The target was a eukaryotic DUF952 domain-containing protein.

Target sequence: MAALYHLVQQSLWEATKAAGAPYKPPTYDADGFTHLTQDPALLLGVANHFYAAIAGPFLVLEIDPARLPDKVVFEPAAPVGTTPAVHADAVLFPHLYGPIPAAAVVRELAVERGGDGAFLSIQGLPQARLLAG

Starting minibinder sequence: GLSEEEREKRREEIIRRKYSWIGENAEEVKKMFEENGKKDNIDSIMALFAATNKVAKSEKPVEEAIDEYFGKAEYLSQILKEIAKKL

Here is the predicted structure of the unmutated complex.
């Protein structure tokens, strides 16, 4: 099964590991699940949209879904009023109904940021870039 | 005439420009989602990026591809068309 990804502030990830607890993203209680990403090409766009103004280092967690104790369900991004797609390939995203345990993380990938806070690349994930040439 | 390699590079460049625009114009994007009755949250933005990729890989004109793939997801189709007008 292909890896799943999660973008996280390094300080939050390290704190939860130090506490010996699985990681709940800050949005978890409001959403009822953890957002995961299947396609790594989407990670930098999300990072720049939501987190460019947040100072400090970020990581991408590479997750082996076979090691997750809680369910991952592929669901529409907008749970209000689901619309059936004519082509059955409507955009679905993996939602983990639980926190992320450290045991499920196979790599912690450093994210390169520019001086303006822009998210530039993810070490070990060249496919996260949209353009090579 | 562009070669297949040249067409692929142009599609990738279009996608990168849309991703950059979405990230740099977060407040305008948030307004677009709100005008379509949707939150600007991680799921919604992920859906927008994935839809951008899918449309860019289509052999069809942009508006036709948007209607074919996302016509039943009206908020995505409308937002994609608005962004296409800006690029």
């Amino acid at each position: 099964m292909a890896a799943l990804y999660h973008l996280v502030q390094q300080s939050l990830w390290e704190a939860t590991k130090a506490a010996g607890a699985p990681y709940k993203p800050p949005t978890y209680d409001a959403d009822g699940f953890t957002h995961l990403t299947q396609d790594p090409a989407l990670l930098l766009g999300v990072a720049n949209h939501f987190y460019a103004a947040i100072a400090g280092p970020f990581l991408v967690l590479e997750i082996d879904p076979a090691r997750l104790p809680d369910k991952v369900v592929f669901e529409p991004a907008a749970p209000v009023g689901t619309t059936p797609a004519v082509h059955a390939d409507a955009v679905l995203f993996p939602h983990l109904y639980g926190p992320i345990p450290a045991a499920a993380v196979v790599r912690e990938l450093a994210v390169e940021r520019g001086g303006d806070g822009a998210f530039l690349s993810i070490q070990g994930l060249p496919q996260a870039r949209l353009l090579a040439g | 005439g562009l070669s297949e390699e040249e067409r692929e590079k142009r599609r990738e460049e279009i996608i990168r420009r849309k991703y950059s625009w979405i990230g740099e114009n977060a407040e305008e994007v948030k307004k677009m989602f709100e005008e379509n009755g949707k939150k600007d949250n991680i799921d919604s933005i992920m859906a927008l990026f994935a839809a951008t990729n899918k449309v860019a890989k289509s052999e069809k004109p942009v508006e036709e591809a948007i209607d074919e793939y996302f016509g039943k997801a009206e908020y995505l189709s409308q937002i994609l068309k608005e962004i296409a007008k800006k690029l």

All structures and outcomes here came from computed predictions of the interface, not from measurements.

The first variant combined K38F and D40Y, and it was predicted to outperform the starting design. The original binder had no reliable placement on the target, whereas this one docked with both new loop residues engaged. F38 rested on target V80, while Y40 lay against target H49 and F50 and hydrogen-bonded to H49. Exchanging two charges for aromatic rings plausibly supplied the nonpolar surface needed to cover these residues. This variant became the template, the best design so far and the base for further mutations.

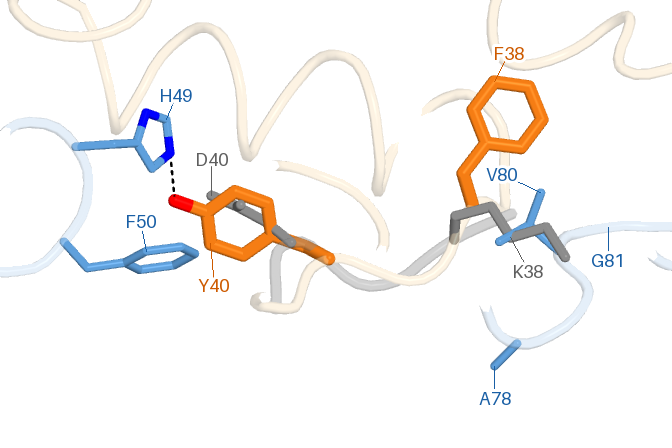
Binder mutations K38F and D40Y with target H49, F50, A78, V80 and G81, showing old side chains in gray, new ones in orange and target residues in blue. Throughout, dashed lines are the polar contacts of just the one model drawn; only those that persist from model to model count as bonds in the text.

E24K, in helix 1, amounted to an upgrade in predicted binding. The glutamate had made no lasting contact with the target, and the lysine only grazed target G133. Because G133 ends the target chain, a positive charge may have suited the nearby terminal carboxylate, although so faint a contact could not establish that. K24 joined the template.

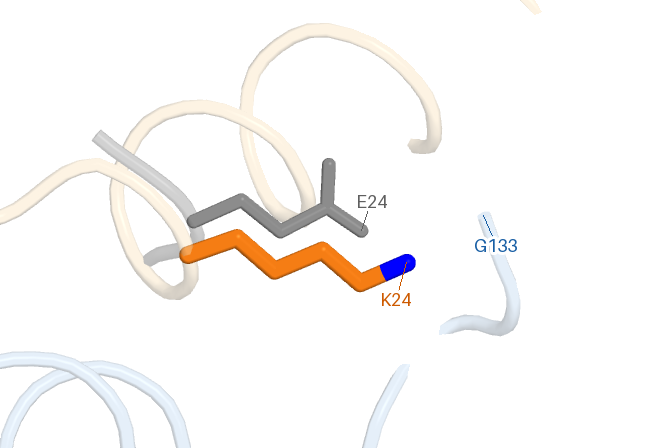
Binder mutation E24K with target G133.

The model indicated that A47W with Y75V weakened the interface. In helix 3, A47 had sat against target F93, and tryptophan extended that contact to target A77 and V91. In helix 5, Y75 had leaned on target V80, while valine merely brushed target T82. Binder F70 also lost its packing against target V91. The large indole may have displaced F70, or valine may have been too short to replace tyrosine. Neither mutation was kept.

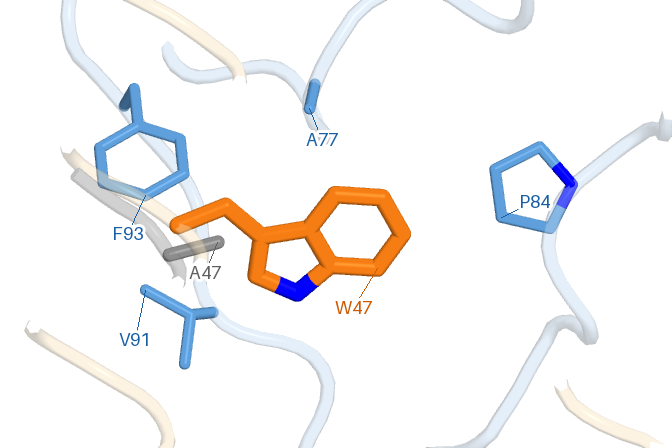
Binder mutation A47W with target A77, P84, V91 and F93.

A26L was computed to be strongly affinity-reducing. The alanine in helix 2 had nestled against target H49, and with leucine there the binder no longer had a dependable docking position. The likely reason was steric: a space that fits a methyl group may have no room for a longer, branched side chain. The template retained A26.

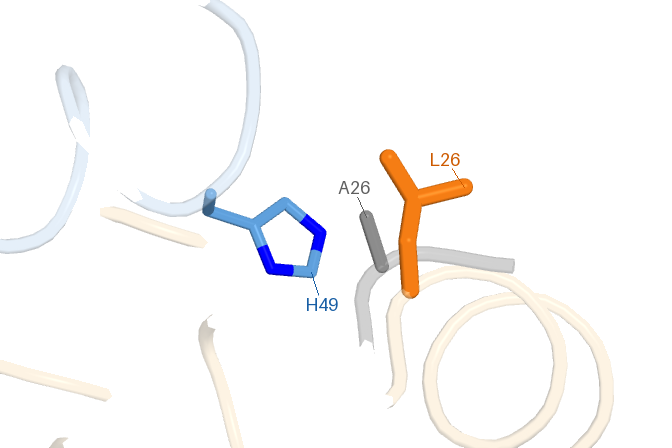
Binder mutation A26L with target H49.

When the reversion F38K was assessed, the modelled binder underperformed the template. The loop phenylalanine had covered target V80, but lysine found no stable partner. Binder F70 gained a backbone hydrogen bond to target H87 and came away from target V91. By isolating one of the first two mutations, this variant showed that F38 contributed in its own right, probably through nonpolar contact with the valine. F38 stayed.

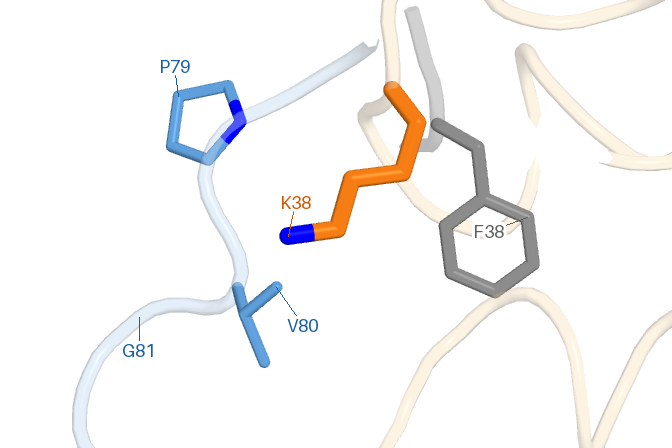
Binder mutation F38K with target P79, V80 and G81.

S20F, in helix 1, was a downgrade to expected binding. Serine had just reached target G133, whereas phenylalanine made no consistent target contact, and binder F70 again slipped off target V91. The ring apparently added bulk without finding a target surface to cover, so serine was retained.

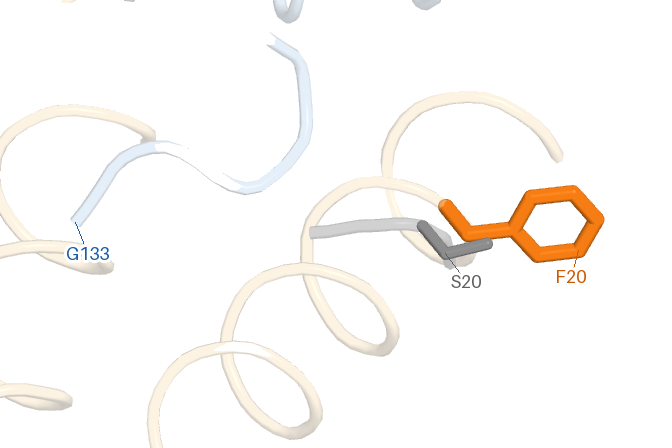
Binder mutation S20F with target G133.

According to the model, Y40L, A47E, N53L and Y75V together greatly weakened the interface. No convincing bound arrangement remained. In the template, Y40 had engaged target H49 and F50, A47 had met target F93, N53 had skimmed target L42, and Y75 had rested on target V80. Leucine could not reproduce a tyrosine side-chain hydrogen bond, and glutamate would have put a charge against a nonpolar ring. Both were plausible causes, but the four mutations could not be separated, and all were discarded.

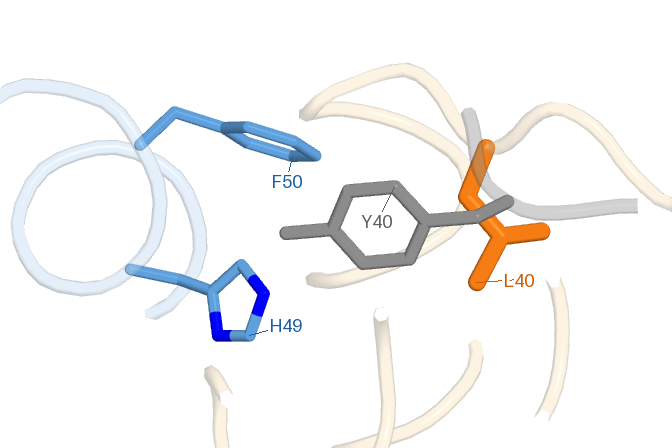
Binder mutation Y40L, overlaid on the template's pose, with target H49 and F50.

The prediction for G23A was enhanced affinity. Glycine in helix 1 had lightly touched target N48 and H49, and alanine kept those contacts while also reaching target G45. Alanine favors a helix more than glycine does, so the gain may have come from a steadier backbone as well as from a methyl group filling a shallow space. A23 was carried forward.

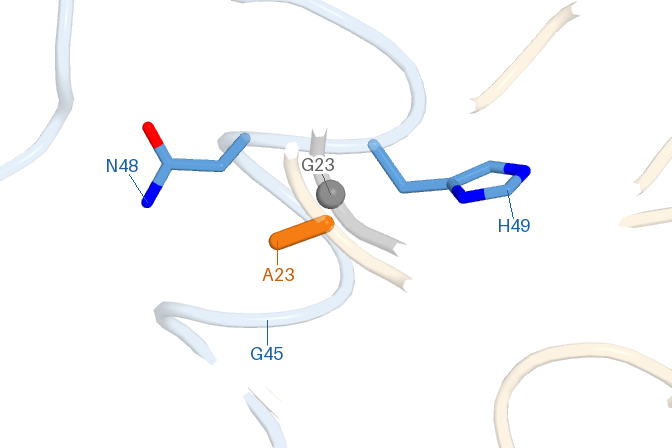
Binder mutation G23A with target G45, N48 and H49.

With K39V and N41W, the binder was predicted to fall far short of the template. Both positions were in the loop around binder Y40, where K39 had lain against target A78 and N41 had grazed target F50 and A78. The variant could not be placed on the target with confidence. A beta-branched valine and a bulky tryptophan may have distorted or crowded the loop that presented Y40. Neither was adopted.

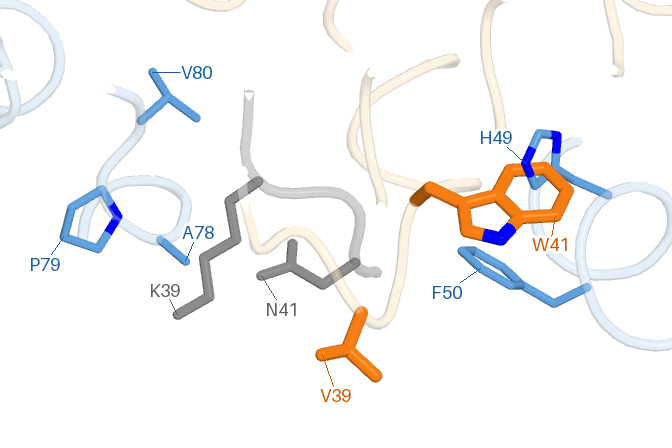
Binder mutations K39V and N41W, overlaid on the template's pose, with target H49, F50, A78, P79 and V80.

The pair Y19F and Y69F represented a step down in modelled binding. Each mutation removed only a hydroxyl group. Position 19 in helix 1 shifted its packing from target L130 to L131, and position 69 in helix 4 exchanged faint contact with target A90 and V91 for faint contact with D89. Binder F70 lost its hold on target V91. The hydroxyls may have helped orient the rings, though which one mattered was unresolved. Both tyrosines remained.

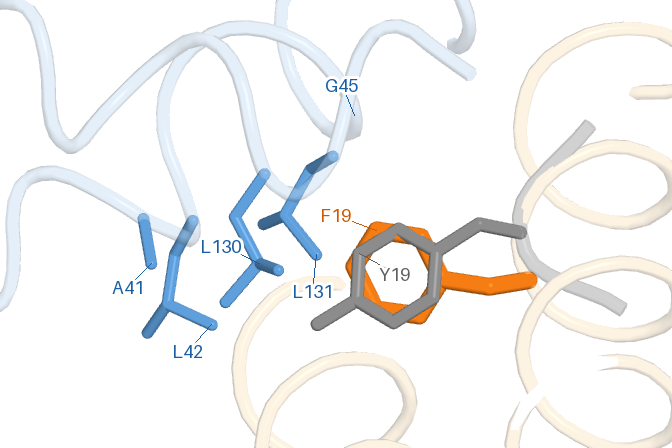
Binder mutation Y19F with target A41, L42, G45, L130 and L131.

The model said that I45V, F49L, N53R and K57E, all in helix 3, strengthened the interface. V45 preserved the packing against target H49 and F50, and binder L49 preserved that against target G45 and V46. R53 lightly reached target L130 and L131, whereas N53 had lacked a regular partner in this template. Position 57 stayed out of contact.

Elsewhere, binder I22 settled against target H49 and binder A23 against target N48, while binder Y40 stopped packing against H49. Smaller side chains at 45 and 49 may have let helix 1 approach more closely, but no single mutation could be credited. All four entered the template.

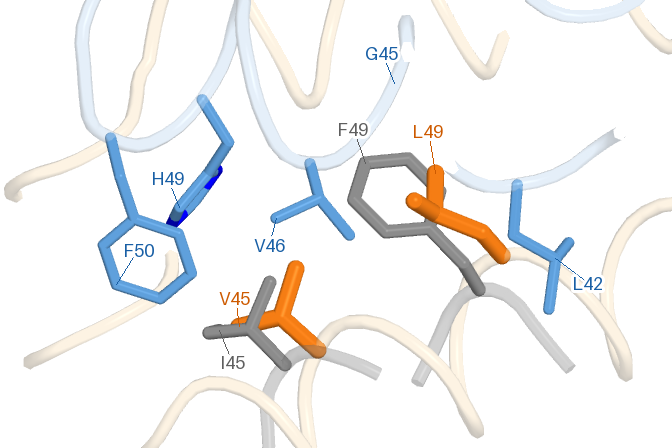
Binder mutations I45V and F49L with target L42, G45, V46, H49 and F50.

E74K, in helix 5, was predicted to be affinity-reducing. Neither side chain engaged the target, so direct contacts did not explain the result. Farther away, binder I22 lost its packing against target H49 as binder Y40 regained it, and binder F70 left target V91. The charge reversal may have altered how the helices sat together. E74 was kept.

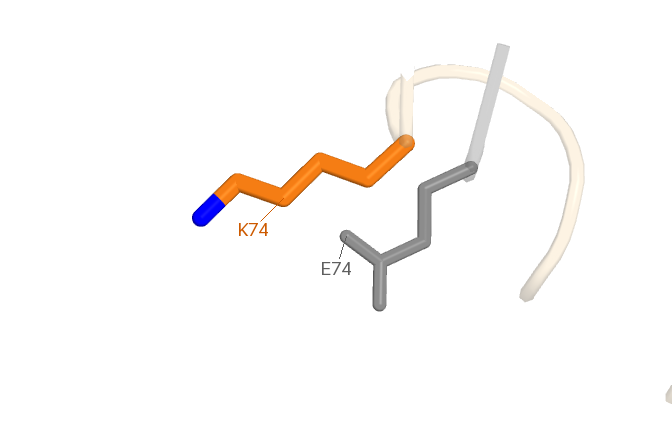
Binder mutation E74K, with no target residue near enough to draw.

On assessment of S44A, the binder was expected to perform like the template. Serine in helix 3 had only brushed target A77, and alanine gave up that contact, while binder F38 regained packing against target V80. The hydroxyl appeared dispensable, but removing it offered no advantage, and the template was unchanged.

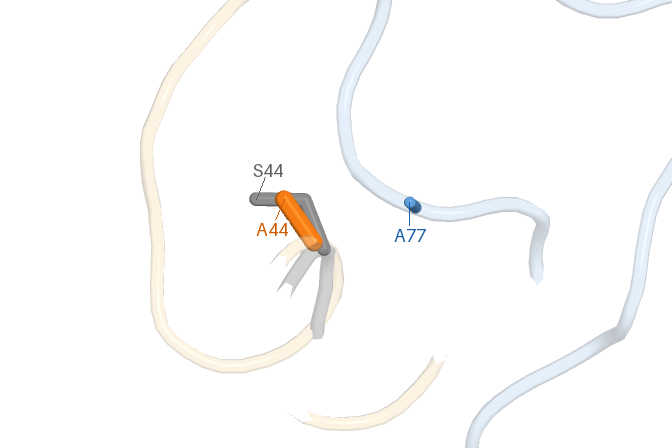
Binder mutation S44A with target A77.

A84E could be thought of as neutral for predicted binding. This helix 5 position had no sustained target contact with either residue, although binder Y40 resumed packing against target H49. The added charge was probably accommodated by solvent. The mutation was not carried forward.

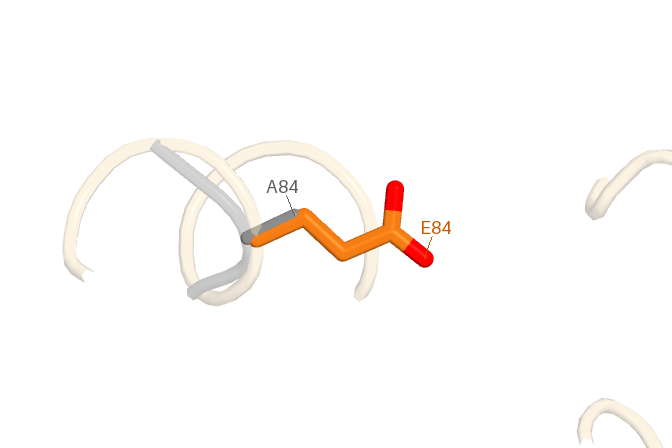
Binder mutation A84E, with no target residue close enough to show.

In the model, I15M, Y19V, I22R and V45I severely weakened the interface. In helix 1, position 15 moved its light contact, and position 19 its packing, from target L131 to L130. I22 had both packed against target H49 and made a backbone hydrogen bond to it, while arginine scarcely reached that histidine. I45 met target H49 and F50 as valine had. Binder Y40 gained packing against H49, and binder F70 lost target V91. Disruption at position 22 was a reasonable suspect, though it was never tested alone. The whole set was dropped.

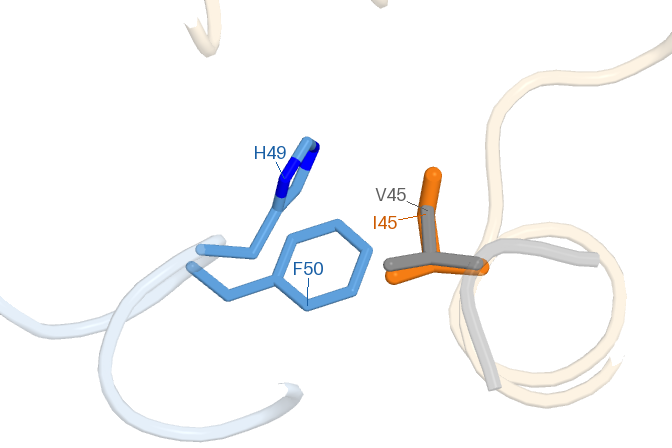
Binder mutation V45I with target H49 and F50.

R17K was computed to be affinity-neutral. Neither residue at this helix 1 position held a contact with the target, and the exchange preserved the positive charge. Binder Y40 again picked up packing against target H49, a change that had now accompanied both neutral and unfavorable outcomes and so said little by itself. The template kept R17.

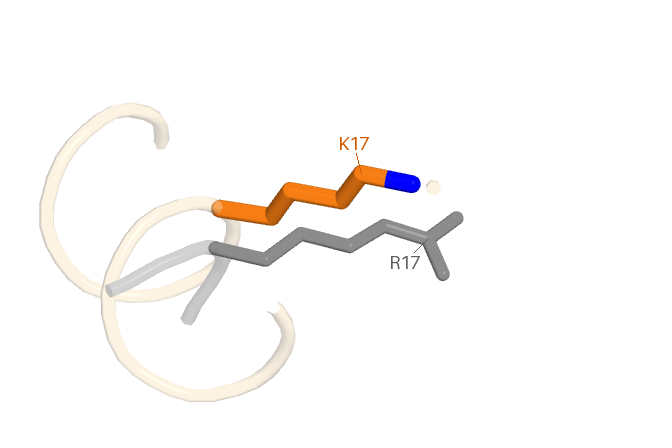
Binder mutation R17K, with no target residue within drawing range.

With K39S, the binder matched the template in predicted performance. In this template the loop lysine only skimmed target A78 and V80, and serine did likewise while also brushing target P79. Neither the length nor the charge of lysine seemed essential here, but without a gain K39 stayed.

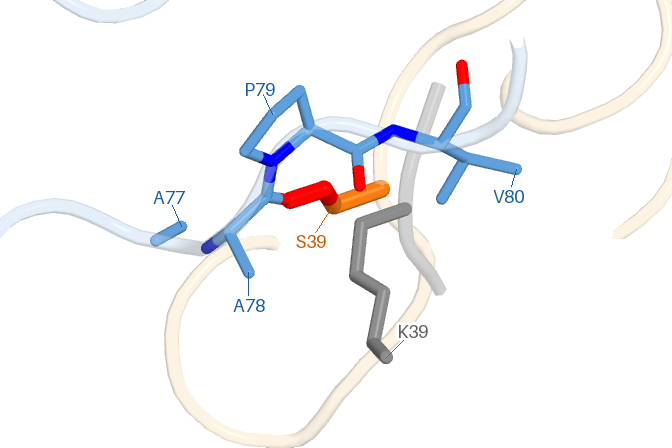
Binder mutation K39S with target A77, A78, P79 and V80.

Combining S44A with A73M was a downgrade to computed binding. Position 44 again lost its slight contact with target A77. In a binder loop, A73 had been clear of the target, whereas methionine grazed target P76, A77 and P79. Packing against target H49 passed from binder I22 to Y40. Since S44A alone had been neutral, the methionine, by itself or in combination, was the likelier cause, perhaps by nudging the binder out of position. The pair was set aside.

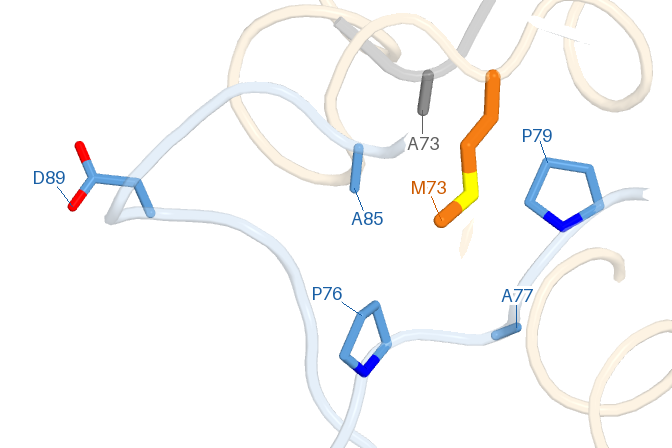
Binder mutation A73M with target P76, A77, P79, A85 and D89.

The model indicated that T52I with A73M weakened the interface by a large margin. Neither position 52 in helix 3 nor loop position 73 made a persistent target contact before or after. Binder F38 and Y40 even gained packing against target V80 and H49, respectively, so the contacts did not account for the loss. The larger side chains may have strained the binder's own fold. Neither was kept.

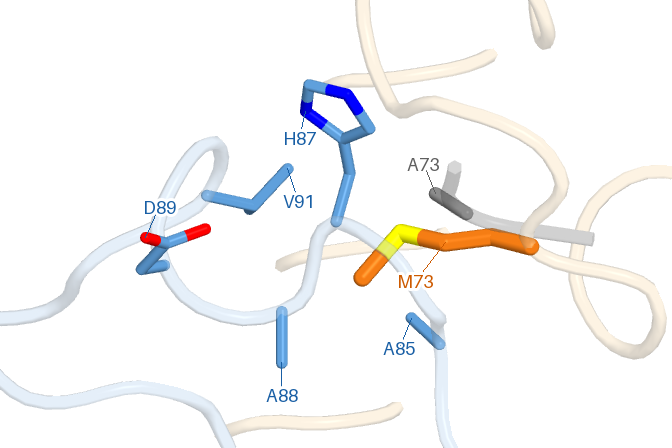
Binder mutation A73M with target A85, H87, A88, D89 and V91.

The best design overall therefore carried G23A, E24K, K38F, D40Y, I45V, F49L, N53R and K57E. Its interface was modelled with confidence, and its predicted binding was far better than that of the starting design.

Final sequence: GLSEEEREKRREEIIRRKYSWIAKNAEEVKKMFEENGFKYNIDSVMALLAATRKVAESEKPVEEAIDEYFGKAEYLSQILKEIAKKL

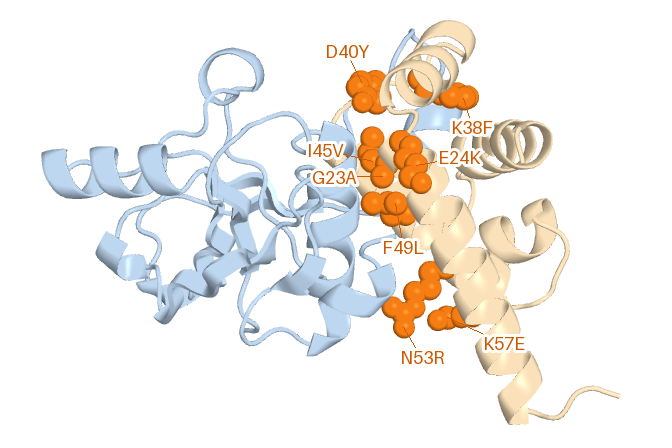
The final complex, with the target in pale blue, the binder in pale orange and side chains that differ from the start as orange spheres.

The predictions favored a binder that enclosed target H49 and F50. Binder Y40 offered a hydrogen bond to the histidine and an aromatic ring to the phenylalanine. Binder I22, A26, V29 and V45 surrounded H49 with aliphatic side chains, I22 adding a backbone hydrogen bond, while binder I42 and V45 covered F50. Alanine suited position 23, against target N48, and phenylalanine was preferred to lysine at 38, even though its contact with target V80 came and went.

Helix 3 carried much of the remaining interface. Binder D43 supplied a polar anchor, hydrogen-bonding to target H35 and H95, and binder M46 spread a flexible nonpolar chain across target T37, L42, V46 and F93, although neither was varied. Binder A47, L49 and A50 provided small or medium nonpolar surfaces for target F93, the G45 and V46 pair, and L42, respectively. On either side, aromatic binder residues Y19 and F70 met target L131 and V91, and loss of the F70 contact recurred among the poorer variants.

The predictions argued against added bulk at binder positions 20 and 26 and against lysine at 74. With less certainty, because the mutations came in groups, they also disfavored large residues at 41, 47 and 73, charges at 22 and 47, and replacement of the tyrosines at 19, 40, 69 and 75. Above all, they favored a snug, mostly nonpolar fit around target H49 and F50, with the hydrogen bonds to the target's histidines preserved.